Researcher: The target is a pyridoxamine 5'-phosphate oxidase N-terminal domain-containing protein from Chloroflexota: MEPVATHTGGIWEAVLRFLSQRSTLTLATADEAGQPYAASLYFVHDDGLRLYFLSSPESRHTRHLLNRPEVAVTIHGEPWDWRTIQGLQLTGRADPVEDPEERARVMARYRAKFRFVEELPQALAHARLYRITPRWVRWIDNTRGFGYRVEWRLG

The starting design is a 91-residue minibinder: MSEEERYRELARRILREVLEDEDISPEEFKAELRRRAKGMPLEEFLEKIGVKYYIKIKRKARRKGYSEIESERMGDKFIKMLREEYEEARR

Co-folded model of the target and the binder:
Amino acid sequence: MEPVATHTGGIWEAVLRFLSQRSTLTLATADEAGQPYAASLYFVHDDGLRLYFLSSPESRHTRHLLNRPEVAVTIHGEPWDWRTIQGLQLTGRADPVEDPEERARVMARYRAKFRFVEELPQALAHARLYRITPRWVRWIDNTRGFGYRVEWRLG
Amino acid sequence: MSEEERYRELARRILREVLEDEDISPEEFKAELRRRAKGMPLEEFLEKIGVKYYIKIKRKARRKGYSEIESERMGDKFIKMLREEYEEARR
């Protein structure tokens, strides 16, 4: 299934703005037996809701991806008031980034978002860049009414 | 004017201002890009030069009142144009 075009609109832009304000995502992967695993990872995004993270290829979640690239992701705040709950849920697949132009754009965003990366050159040297390509996305936003949600199928 | 052309033009304009702040002429910058392009692989060129100036372009655009999204699009077009300069320099 081919990806759909990048959406435009007020809600889409609100989601992009929300993602700019969040530092971590929770990535769900599974081993070959289907046993779930979750990891918290720093991330950046692009206009098409692709998400990107750096990890050692030896980490458990990246090893899971070798045989099972299907993933789920959540991104949310930590509200103490249910009226302000906002969050993104998605499913899709994770793959390493191989294209040098894509890598450069993403690494530029990553360094701009996370200035502390300049302090960790050894960790950066051993990390690989991965892309999460969404197939389905749900936006949850109680600021627009209790239980308000929008869903997109992207792939 | 297409959105692609618009963001390319904005990226050029903001880059020119970044270079002026650093007292670098467009001609000096292009000469440096050509020299660097001949001396390193594409991946290294984009990461070393691209990341540096992407950050400067984004910051300048934000200070001029462009949104976060707009500023990132300018940076993205700069990276694409930088790849084009690399390829041109190696013809």

How does it sit?

Modeller: Its third and fourth helices lie against the target helix running through P100 to A112. Binder L46, V51, Y54 and I79 pack around target A104 and A108, while charged binder residues form salt bridges with target D47, D99, E101, R103 and R109. All structures and outcomes here are computed, not measured, with each effect drawn from comparing predicted interfaces.

Researcher: Binder I79 rests against target E101, A104 and R105. What does I79Y do?

Modeller: Predicted affinity falls sharply, and the variant has no reliable placement. Tyrosine is probably too bulky for this space.

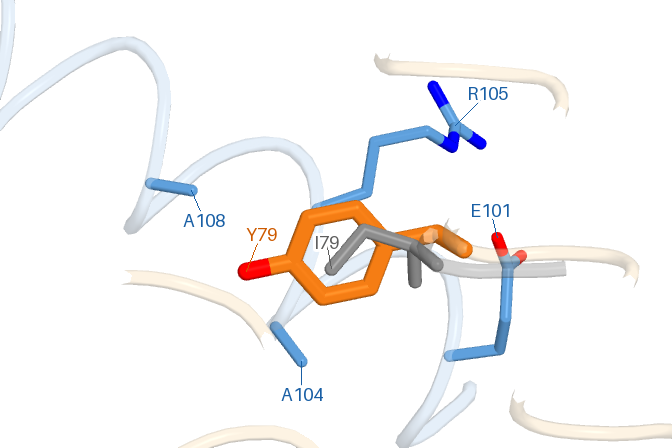
I79Y beside target E101, A104, R105 and A108, with the old side chain gray, the new one orange and target residues blue. Dashes in these pictures mark polar contacts in a single prediction; the text counts only contacts that most of the models share.

Researcher: What about Y54Q? The tyrosine contacts target A108 and R109, hydrogen bonding to the latter.

Modeller: There is a large fall in predicted affinity, and the docking becomes uncertain. Glutamine can hydrogen bond, but likely cannot replace the ring's broad packing surface.

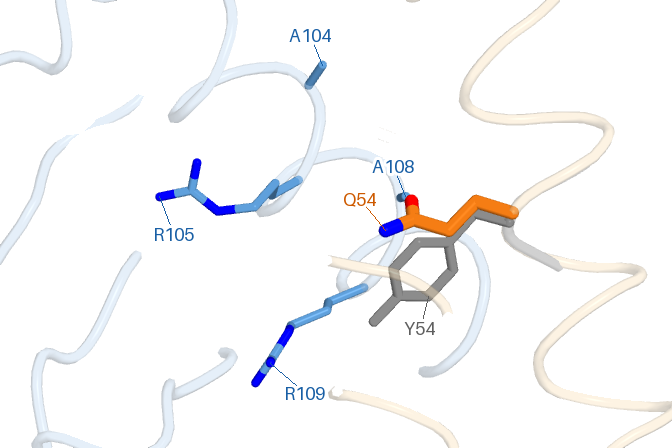
Y54Q laid onto the earlier design's pose, with target A108 and R109.

Researcher: And I69V, where the isoleucine touches target L16?

Modeller: Predicted affinity holds level, so the starting design remains the incumbent. Valine loses that contact and only grazes target D47, suggesting the packing contributes little.

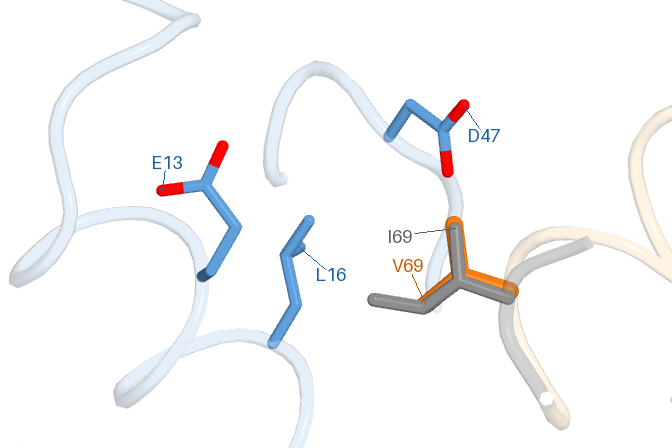
I69V with target E13, L16 and D47.

Researcher: Binder R73 forms a salt bridge with target D47. How does R73Y fare?

Modeller: Predicted affinity falls. Tyrosine lies against the aspartate, but that apparently does not make up for the lost charge pair.

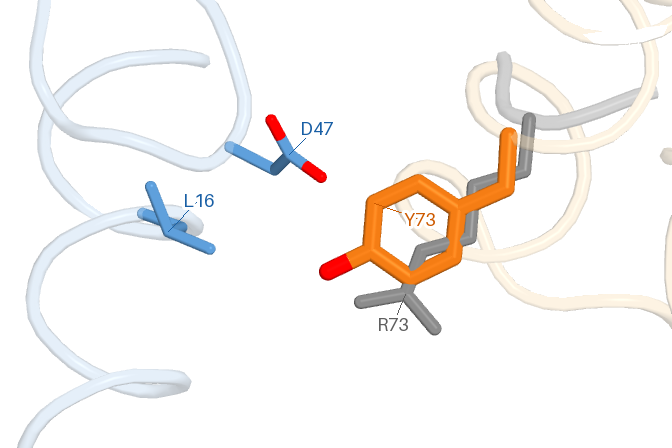
R73Y with target L16 and D47.

Researcher: L46R replaces a leucine that meets target P100, E101 and A104. What happens?

Modeller: Predicted affinity falls steeply, and no dependable pose emerges. Despite the nearby glutamate, a long, charged side chain probably fits poorly against proline and alanine.

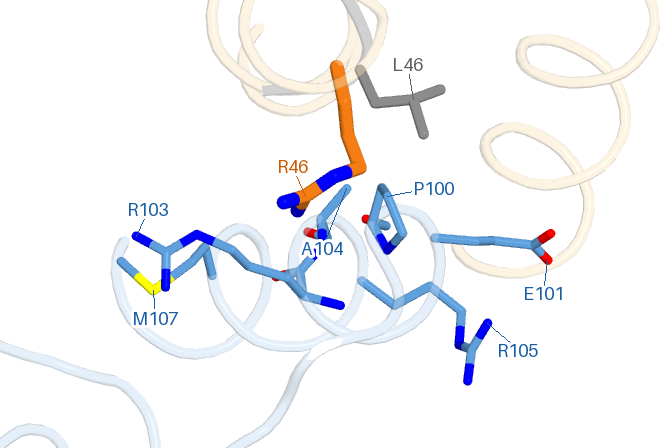
L46R laid onto the earlier design's pose, with target P100, E101 and A104.

Researcher: Binder R59 sits near another positive charge, target R115. What comes of R59Q?

Modeller: Predicted affinity is essentially unchanged. Glutamine makes no lasting contact; elsewhere, binder R73 gains packing against target D47, and binder K80 loses it against target E101. Any repulsion removed seems minor.

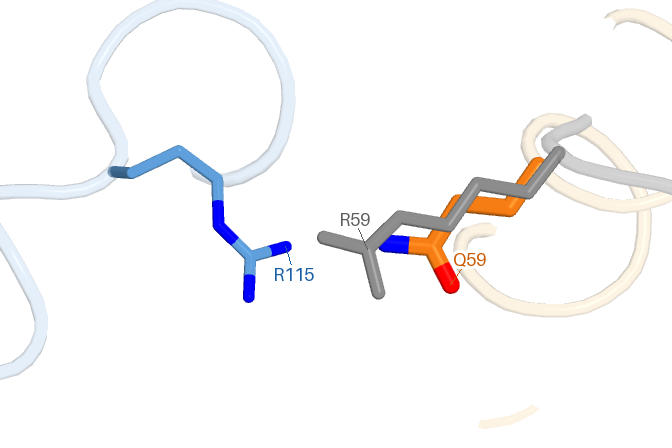
R59Q with target R115.

Researcher: And R83K? The arginine bridges to target D99 and E101, also packing against the latter.

Modeller: Predicted affinity stays about the same. Lysine keeps both interactions with target E101, so the second bridge appears dispensable.

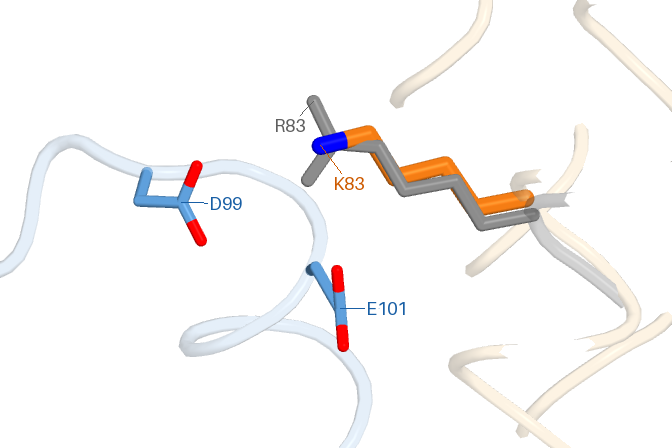
R83K with target D99 and E101.

Researcher: What if R59E reverses the charge near target R115?

Modeller: That leaves predicted affinity about where it was, and the incumbent stands. A salt bridge does form with target R115, but competition from water may make it worth little.

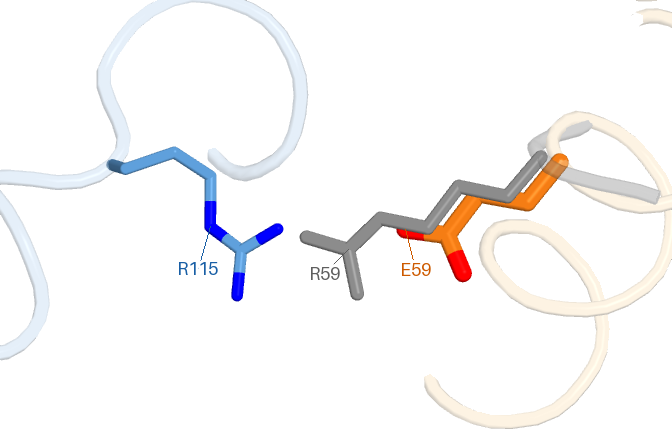
R59E with target R115.

Researcher: Binder E47 packs against target R103 and pairs with its charge. What does E47Q do?

Modeller: Predicted affinity rises, and this variant becomes the incumbent. Glutamine gives up the bridge and settles against target M107. A neutral side chain may be easier to bury beside methionine, and binder E43 already offers target R103 a partner.

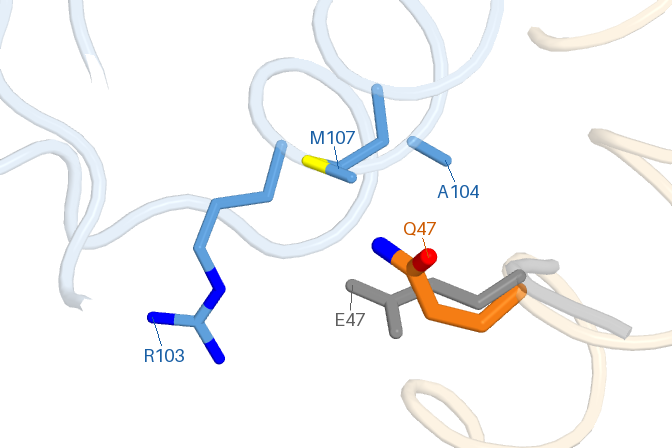
E47Q with target R103, A104 and M107.

Researcher: On that background, what about D76Y? The aspartate touches target R105 and bridges to target R109.

Modeller: The mutation brings a steep fall in predicted affinity, with no trustworthy placement. Lost charge pairing, added bulk or both could be responsible.

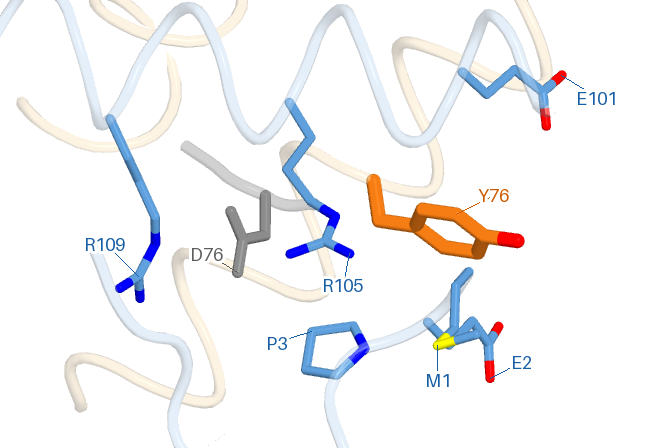
D76Y with target E101, R105 and R109.

Researcher: Binder K80 leans on target E101. How does K80G compare?

Modeller: Predicted affinity is steady, and the mutation is not kept. Glycine hardly reaches the glutamate, while binder E43 gains contact with target P100 and binder I55 with target R111. Either these compensate or the lysine matters little.

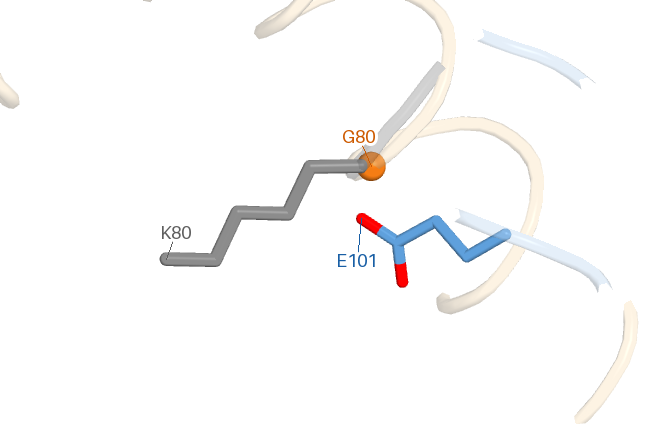
K80G with target E101.

Researcher: In the incumbent, binder Y54 packs only against target A108. What follows from Y54L?

Modeller: Predicted affinity falls a long way, and the binder's position becomes uncertain. Hydrophobicity alone seems insufficient, perhaps because branched leucine lacks the ring's reach and flat face.

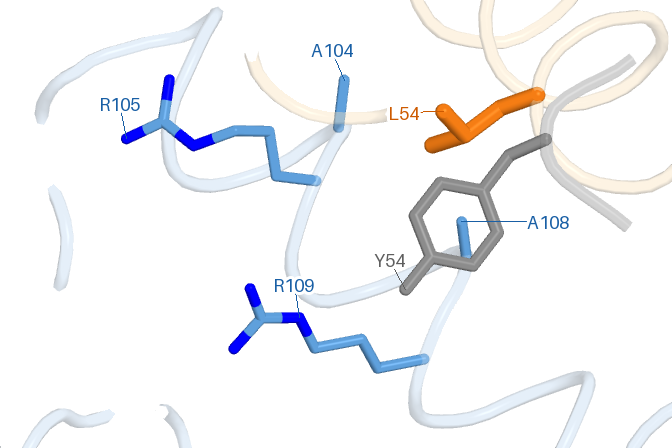
Y54L with target A104, R105, A108 and R109.

Researcher: Binder I55 just brushes target A108 and R111. What about I55E?

Modeller: Here predicted affinity falls. Glutamate finds no stable partner despite the nearby arginine, and binder V51 loses its contact with target A104. The isoleucine may support neighbouring packing.

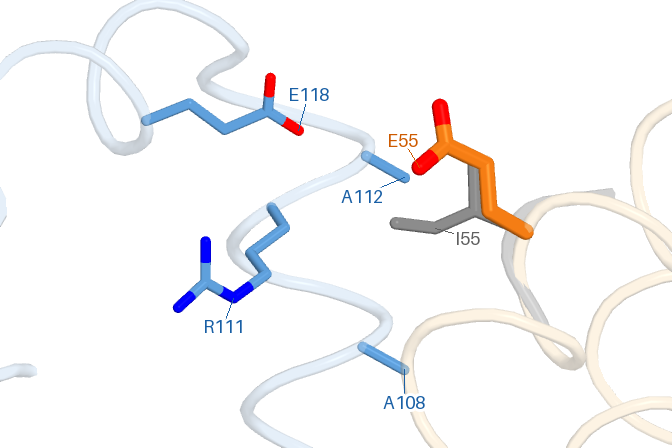
I55E with target A108, R111, A112 and E118.

Researcher: And V51Q, where the valine sits against target A104 and A108?

Modeller: Predicted affinity falls heavily, leaving no convincing pose. The alanine methyl groups offer an amide no hydrogen bonds, and probably little room.

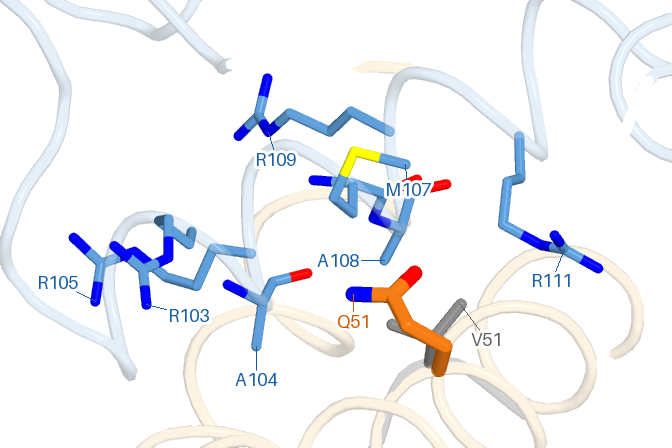
V51Q laid onto the earlier design's pose, with target A104, M107 and A108.

Researcher: Y54F removes the hydroxyl from the ring touching target A108. What is the result?

Modeller: Predicted affinity rises sharply, making this variant the incumbent. Phenylalanine packs against both target A108 and R109. Taken with the glutamine and leucine variants, this suggests that the ring is what counts, while the hydroxyl hinders its seating or is costly to bury.

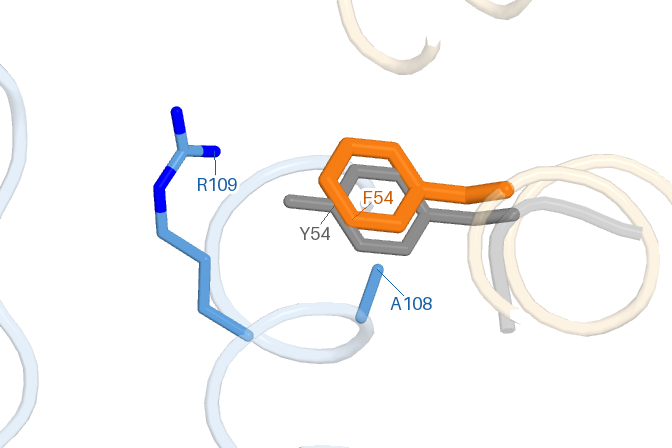
Y54F with target A108 and R109.

Researcher: Binder I55 now lightly touches target A108, R111 and A112. What does I55S do?

Modeller: Predicted affinity falls, and serine holds no consistent contact. Both polar replacements lose ground, so nonpolar bulk here may matter more than its faint contacts imply.

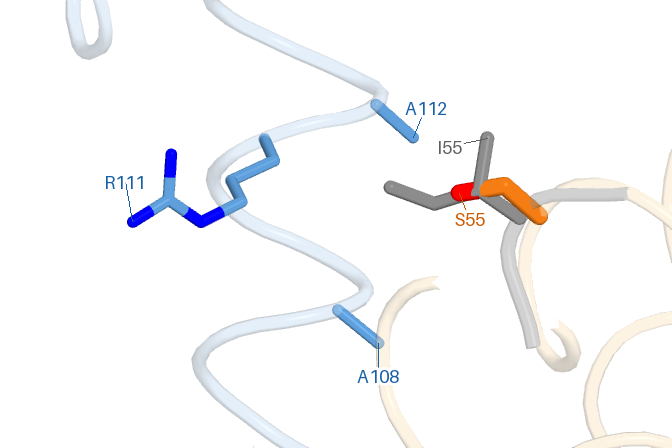
I55S with target A108, R111 and A112.

Researcher: Which design comes out best overall?

Modeller: The one carrying E47Q/Y54F, with predicted affinity far above the starting design's and a confidently modelled interface: MSEEERYRELARRILREVLEDEDISPEEFKAELRRRAKGMPLEEFLQKIGVKYFIKIKRKARRKGYSEIESERMGDKFIKMLREEYEEARR

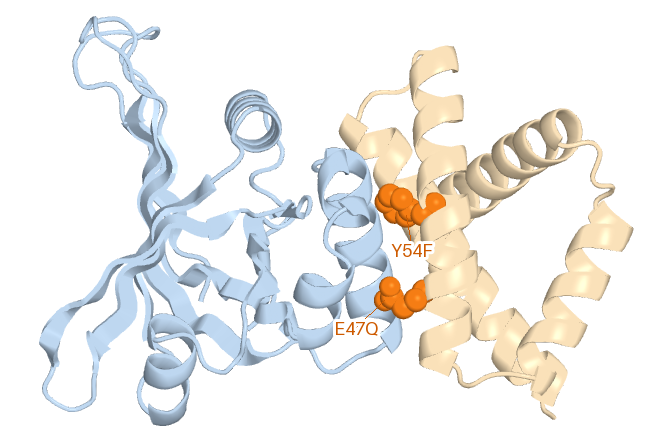
The whole final complex, with the target pale blue, the binder pale orange and the E47Q/Y54F side chains as orange spheres.

Researcher: What does this target want from a binder?

Modeller: The predictions favor closely fitted nonpolar side chains around target A104 and A108. On the binder, that means L46, V51 and I79, with phenylalanine at 54 and isoleucine beside it at 55. At binder position 47, near target M107, they prefer neutral glutamine to glutamate.

Around that core, they favor keeping binder D76 negative opposite target R109, and binder R73 positive opposite target D47, although each is compared only with tyrosine. Binder positions 59, 69, 80 and 83 tolerate the mutations tried, and an extra salt bridge does not by itself raise predicted affinity. What the predictions disfavor in the binder is charge or polarity at 46, 51 and 55, a bulky ring at 76 or 79, and losing the aromatic ring at 54.